Nanobody changes at a helical site on HupG

A tryptophan on one of the target's helices, with both aliphatic and acidic residues for company, is the most distinctive feature of the site studied here on hydrogenase expression/formation protein HupG from Alphaproteobacteria. All structures and binding effects below were predicted by a model, and none was measured in an experiment.

Target sequence: MHDFHMPDTAPPSGKTHPLVARLTTEFGWPRLENAHDLREFTTRPGAHCLFVPGDAARNLETPDAAVVLPELRQAFQNAFDCAVVGDGIETELRETTRVLKTPSFLFFRDGDFLGGIEKIRDWDDYIARTSHILAAKG

Starting nanobody (VHH): QLQLVESGGGLVQAGGSMRLSCAASGFKRVSDMGWHRQAPGKQRELVAKIVGEFTFYDDSVKGRFTISRDNTKNTVYLQMNSLKVEDTAVYYCAAKTYRGGEVEDYWGQGTQVTVSS

The predicted pose of the binder on its target:
Amino acid sequence: MHDFHMPDTAPPSGKTHPLVARLTTEFGWPRLENAHDLREFTTRPGAHCLFVPGDAARNLETPDAAVVLPELRQAFQNAFDCAVVGDGIETELRETTRVLKTPSFLFFRDGDFLGGIEKIRDWDDYIARTSHILAAKG
Amino acid sequence: QLQLVESGGGLVQAGGSMRLSCAASGFKRVSDMGWHRQAPGKQRELVAKIVGEFTFYDDSVKGRFTISRDNTKNTVYLQMNSLKVEDTAVYYCAAKTYRGGEVEDYWGQGTQVTVSS
């Protein structure tokens, strides 16, 4: 018979922070791991928001952004769907969007990048920036 | 201190019109405001909201109600036309803010709208 001992250490990655993890596990948002996932998600009809969490262990704003995004989507009455970006496509996104800082929200419509919002902001700033981005013609 | 004050409610006959006002004080700007209503025994439900440059309406009021904003007065209005008995409820103004690591809702105390047949 084997004595089963679980490691006592928590996972080291900030990408597994409970507030980030709930976006996929509880809210059911897809996680985009590669270029195919990115293209498939962003080319769907309508508006889409990609959450780029960065490293939550180093970036104290990442859990706050994970709290904000569901509320932001609700404020805009689900006018966009959301996905969480995995490590494997962050470089491609930085190169194509020029949004360099994390955490960030990247907005797309019908495959076209509309704009991004870097770092944590106050609510009215998020509303103003998101409204401006979503009102833009792609 | 952040405060929302509703006014304009009262009694109106079915088919009539009414305008609600919500004055916001203590807010720097009012970019996410809306109206909710709660009929007796029902849950509070969204009626209309302004979010940035976008407006949203519940299907039950679309075409009859119009939400608008006067930024110079920090005031949001709900123009209610073609009122039905089913519109009878307490109407609450609401706003959101992000403070101390969380999104917070602010609510007014409500104003009663009663539509008689």

Numbering runs sequentially along each chain and follows no antibody scheme. In the starting design, CDR1 lay against target W123, D124 and I127. CDR2 covered target A75, F76 and Q77 and the helical face from I127 to A135, while CDR3 reached target V68, E71, I120 and W123. Each mutant was made from the current lead, initially the starting design, and compared with it.

G52T put a threonine in place of a CDR2 glycine that only grazed target I127 and S131. The G52T variant was predicted to bind the target far worse. No reliable bound arrangement emerged, so there were no new contacts to inspect. A branched side chain may not have fitted so close to the helix, or the loop may have needed glycine's backbone freedom.

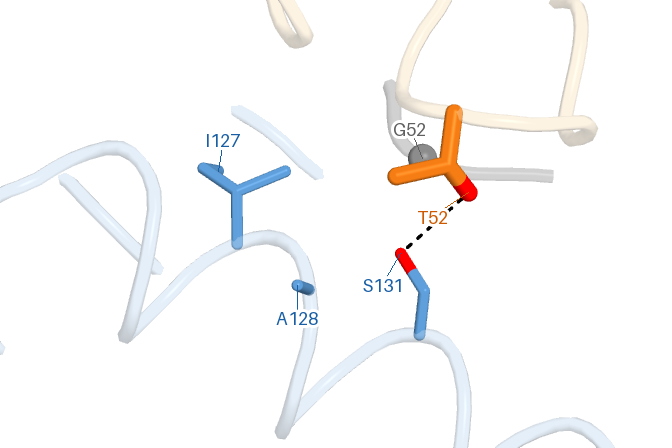
G52T beside target I127, A128 and S131, with the old side chain in gray, the new one in orange and target residues in blue. Throughout, dashed lines are the polar contacts of just the one model drawn; some don't hold up in repeat predictions, and the text doesn't count them.

F54V shortened a CDR2 residue whose ring rested on target S131, L134 and A135. The binder with F54V was predicted to underperform the current lead. Valine touched target F76 and S131 but missed L134 and A135, and binder Y98 came away from target I120. The larger ring was probably needed to reach the nonpolar surface farther along the helix.

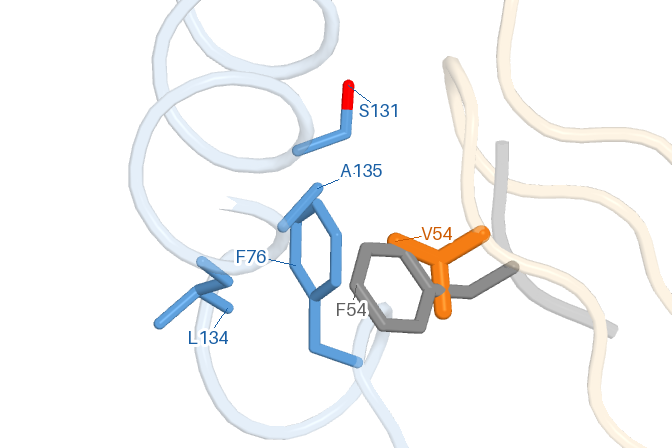
F54V with target F76, S131, L134 and A135.

T97W placed a large aromatic side chain at a CDR3 position that had only marginal contact with target W123. With T97W, affinity for the target was expected to stay about the same, and the change was not kept. The tryptophan also merely brushed W123, suggesting that its bulk added little buried surface. Elsewhere, binder Y98 gained packing and a hydrogen bond with target D64, while binder S31 lost its hydrogen bond to target D124.

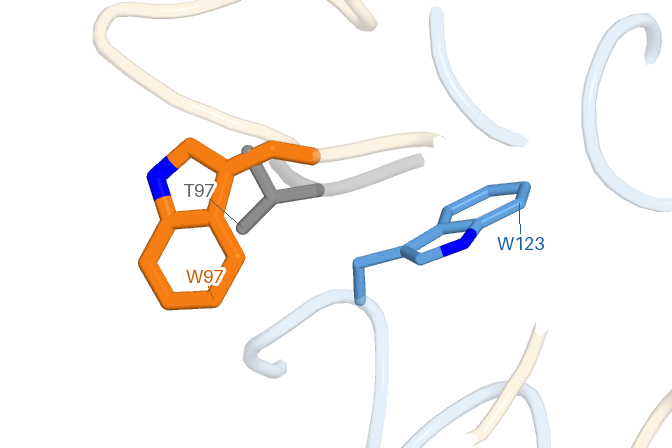
T97W with target W123.

K49R exchanged one basic residue for another in CDR2. The lysine had hydrogen-bonded to the backbone of target A75 and to Q77, and had also lain against Q77. What K49R produced in the model was essentially unaltered binding, so lysine stayed. Arginine rested on A75 without either hydrogen bond, and the bond from binder S31 to target D124 also went. A long, positive side chain could apparently serve here in more than one way.

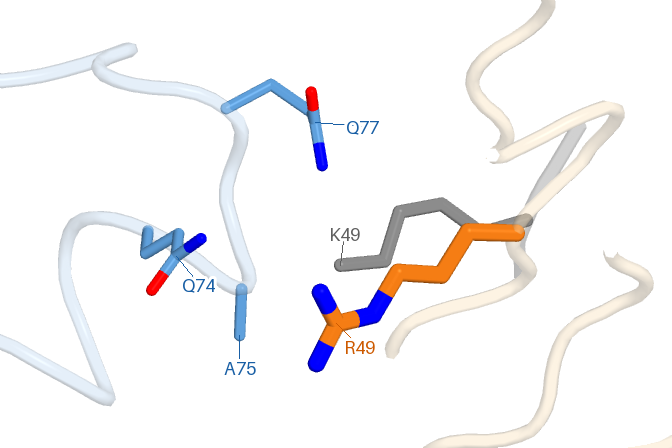
K49R with target Q74, A75 and Q77.

V51L lengthened a CDR2 side chain seated among target A75, F76 and I127. The V51L variant was computed to bind the target far worse. Leucine touched the same residues, but its surroundings shifted. Binder K49 lost its hydrogen bonds, binder S31 switched its bond to the backbone of target D124, and binder E53 gained packing on target S131 and a hydrogen bond to H132. Since K49R had shed the same lysine bonds harmlessly, the likelier cause was that leucine crowded a snug hydrophobic space.

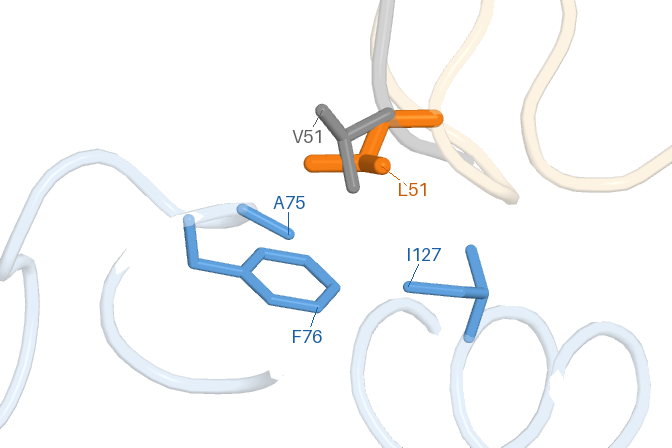
V51L with target A75, F76 and I127.

G101N added an amide side chain in CDR3, where glycine had skimmed target D64 and V67. The binder with G101N roughly matched the current lead in predicted binding and was set aside. Asparagine leaned on D64 without forming a hydrogen bond, and other contacts held. The position seemed to be at the rim, with room for a side chain but little reward for this one.

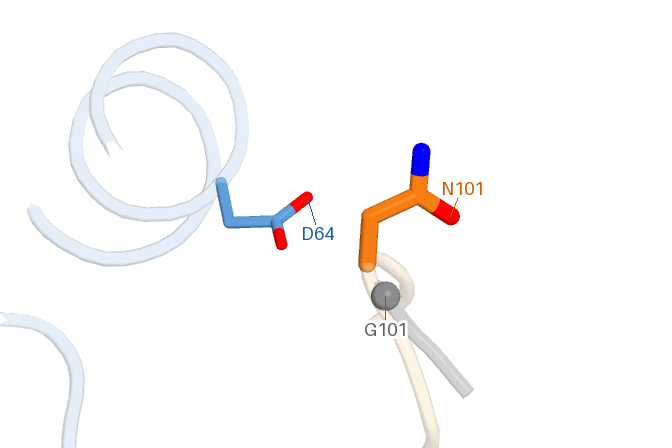
G101N with target D64.

K49S replaced the CDR2 lysine that bonded to target Q77 and the A75 backbone with a short, neutral residue. With K49S, predicted affinity for the target fell sharply. The mutant could not be placed on the target with any certainty. Read alongside K49R, this suggested that the position needed length, positive charge or both, although serine removed the two together and could not separate them.

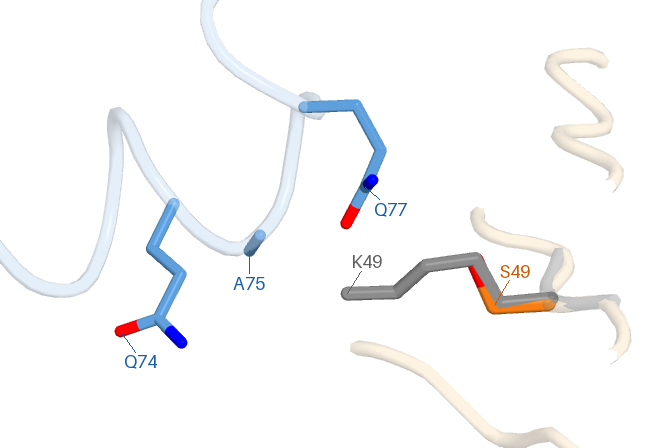
K49S laid onto the earlier design's pose, with target Q74, A75 and Q77.

F56V substituted a smaller hydrophobic residue for the CDR2 ring that lay across target F76 and Q77. What F56V produced was weaker predicted binding. Valine kept contact with Q77 but did not reach F76, and binder K49 lost its hydrogen bond to Q77. The loss of packing between the two phenylalanines was the likely cost.

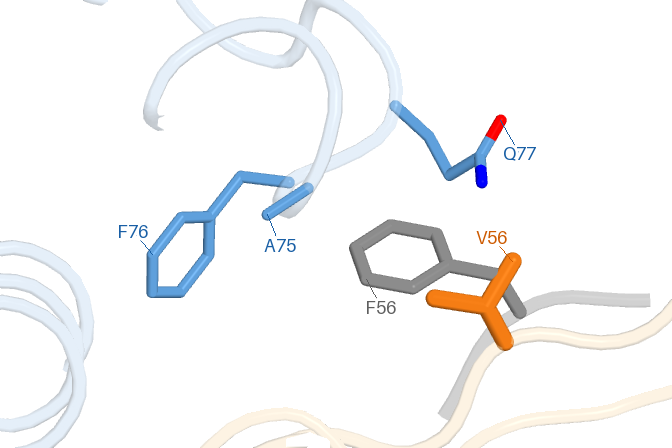
F56V with target A75, F76 and Q77.

F56S put a small polar residue in place of the same ring over target F76 and Q77. The F56S variant bound the target far worse in the prediction. Serine hydrogen-bonded to Q77, but the packing was gone, and binder K49 lost its hold on both A75 and Q77. A new salt bridge from binder K28 to target D122 did not compensate. The decline from phenylalanine through valine to serine suggested that nonpolar bulk mattered here, perhaps partly by steadying K49.

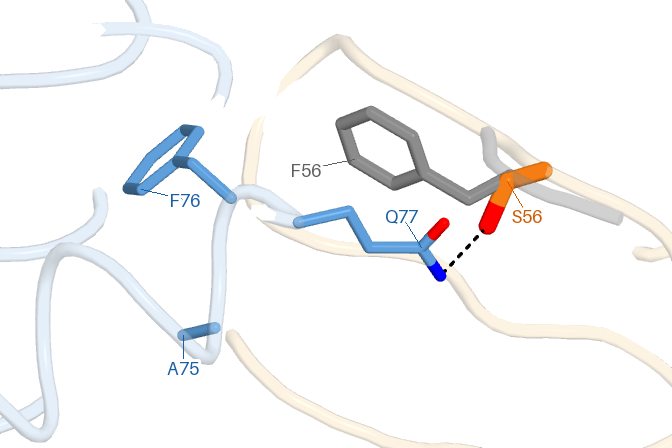
F56S with target A75, F76 and Q77.

Y98R introduced a positive charge in CDR3, where tyrosine had sat against target V68, I120 and W123. The binder with Y98R was predicted to outbind the current lead by a wide margin, and it took over as the lead. Arginine kept the packing on I120 and W123, gave up V68 and hydrogen-bonded to the backbone of target R121. Its long stem probably preserved much of the ring's contact while its tip reached a polar partner. The charge may also have suited a site containing acidic residues such as target D64.

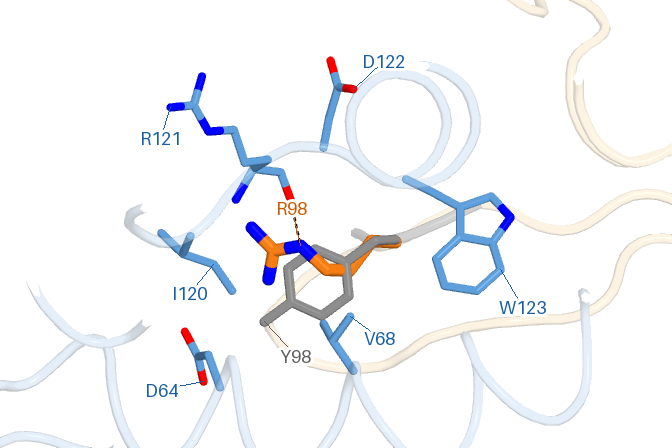
Y98R with target D64, V68, I120, R121, D122 and W123.

V103F enlarged a CDR3 residue that, with R98 in place, touched target V68, E71 and W123. With V103F, affinity for the target was expected to increase, and Y98R/V103F became the current lead. Phenylalanine kept those contacts and extended to target V67. Binder K96 gained a backbone hydrogen bond to W123, and binder R98 traded its packing on target I120 for a salt bridge with D64. Binder D32 lost its hydrogen bond to W123 and its contact with target I127. Fuller coverage of the nonpolar patch was a plausible reason for the gain, though the rearranged polar contacts may have contributed.

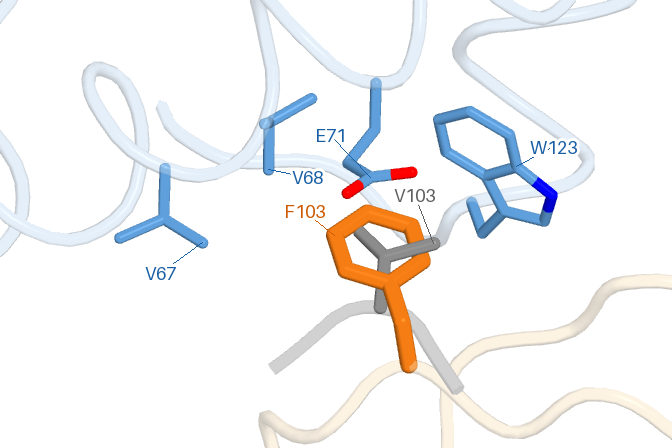
V103F with target V67, V68, E71 and W123.

V30L lengthened a CDR1 residue that made only glancing contact with target D124. What V30L produced was much the same computed binding, and the lead was unchanged. Leucine found no lasting contact with the target. Binder R98 picked up target V68, while binder S31 lost a backbone hydrogen bond to D124. Position 30 appeared to contribute little directly.

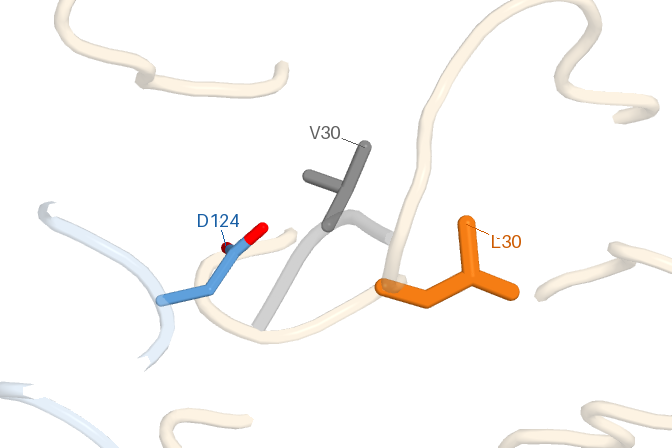
V30L with target D124.

S31L replaced a CDR1 serine that hydrogen-bonded to target D124 through both backbone and side chain, and sat against D124 and I127. The S31L variant was predicted to bind the target about as well and was not carried forward. Leucine gave up those bonds and settled on target I127 and A128. Binder R29 formed a salt bridge with D124, binder D32 recovered its W123 bond and I127 contact, and binder K96 lost its backbone bond to W123. The gains and losses seemed to cancel.

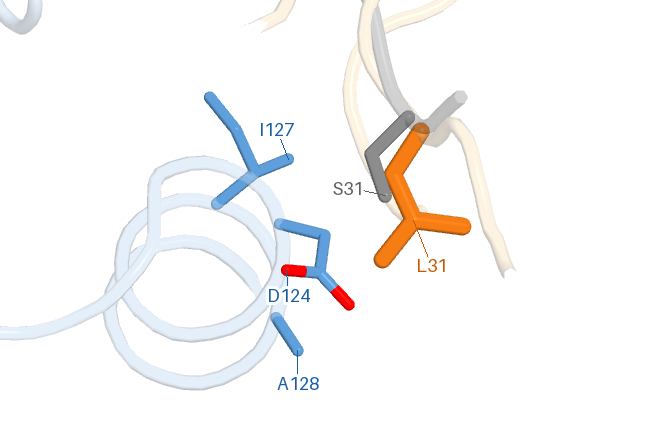
S31L with target D124, I127 and A128.

F103I swapped the CDR3 ring spanning target V67, V68, E71 and W123 for a branched aliphatic side chain. The binder with F103I fell far short of the current lead in modelled binding. Isoleucine retained only E71. Binder K96 lost its backbone hydrogen bond to W123, although binder D32 regained a bond to that residue. Hydrophobicity alone was apparently insufficient, and the reach and flat shape of the ring probably mattered.

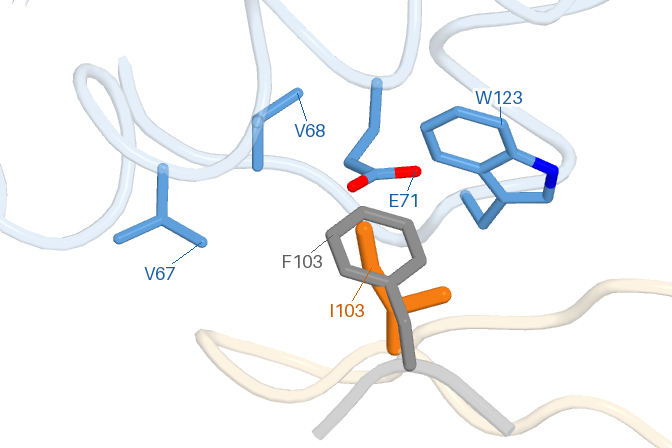
F103I with target V67, V68, E71 and W123.

F103N put a polar amide where the same ring met target V67, V68, E71 and W123. With F103N, affinity for the target was predicted to decrease greatly. Asparagine hydrogen-bonded to E71 and still touched E71 and W123, but it lost both valines. The backbone bond from binder K96 to W123 and the salt bridge from binder R98 to target D64 also disappeared. A new hydrogen bond seemed a poor exchange for nonpolar coverage and the neighboring contacts that came with it.

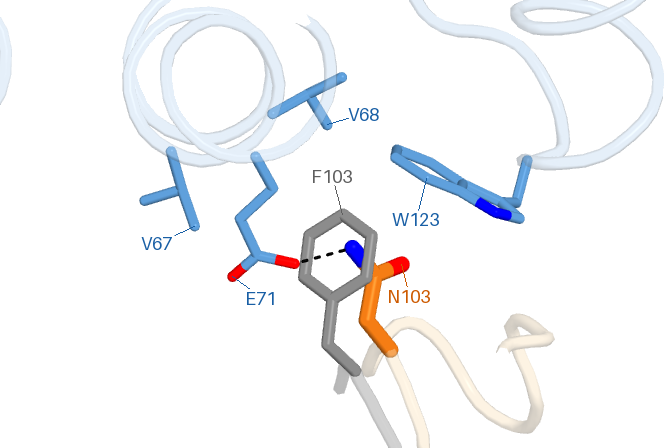
F103N with target V67, V68, E71 and W123.

V51W brought an indole ring to the CDR2 position nestled against target A75, F76 and I127. What V51W produced was far weaker predicted binding. The model yielded no trustworthy complex, so contacts could not explain the result. Together with V51L, it suggested that this space had little room for anything larger than valine.

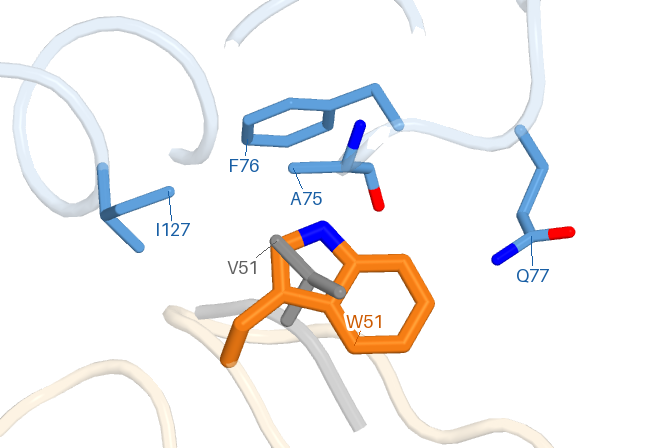
V51W with target A75, F76, Q77 and I127.

R29K kept the positive charge of a CDR1 residue that rested against target D124. The R29K variant was computed to bind the target about as well, and arginine was retained. Lysine rested on D124 in its turn, which suggested that this contact did not depend on arginine's guanidinium group.

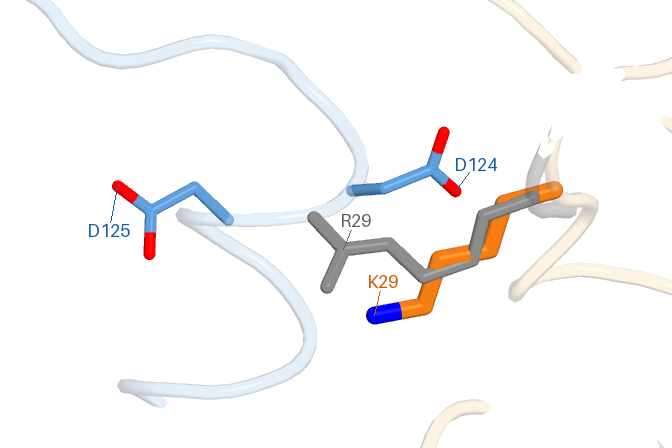
R29K with target D124 and D125.

The best design overall was Y98R/V103F. It was predicted to bind far better than the starting nanobody, and its interface was modelled with confidence.

Final sequence: QLQLVESGGGLVQAGGSMRLSCAASGFKRVSDMGWHRQAPGKQRELVAKIVGEFTFYDDSVKGRFTISRDNTKNTVYLQMNSLKVEDTAVYYCAAKTRRGGEFEDYWGQGTQVTVSS

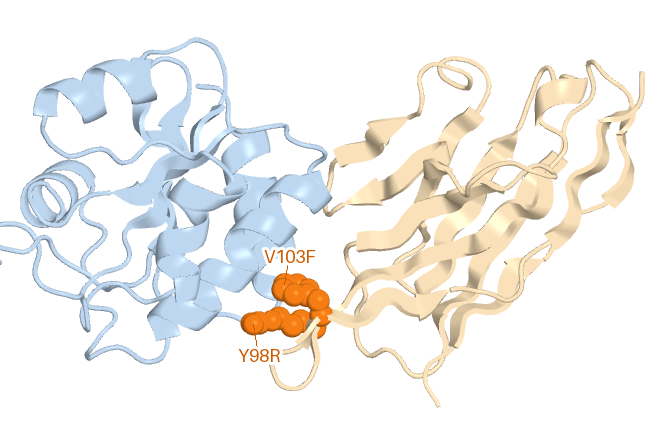
The whole final complex, with the target in pale blue, the binder in pale orange and the Y98R/V103F side chains as orange spheres.

Around target W123, the predictions favored a CDR3 that combined positive charge with aromatic coverage. Arginine at binder position 98 gave the largest gain, and in the final model it lay on W123 and paired with target D64. Phenylalanine at position 103 covered target V67, V68, E71 and W123, and did better than valine, isoleucine or asparagine. Binder K96 formed a salt bridge with E71 in both the starting and final designs, though it was never varied.

Around target F76, the predictions favored CDR2 as it began: a long basic side chain at 49, a compact valine at 51, glycine at 52, and phenylalanines at 54 and 56. Binder positions 29, 30, 31, 97 and 101 each tolerated the change tried without benefiting from it. The changes to avoid, as far as predicted binding went, were adding bulk at 51 or 52, cutting 49 back to a short neutral residue, and replacing the rings at 54, 56 or 103 with smaller side chains, even where the replacement offered a new hydrogen bond.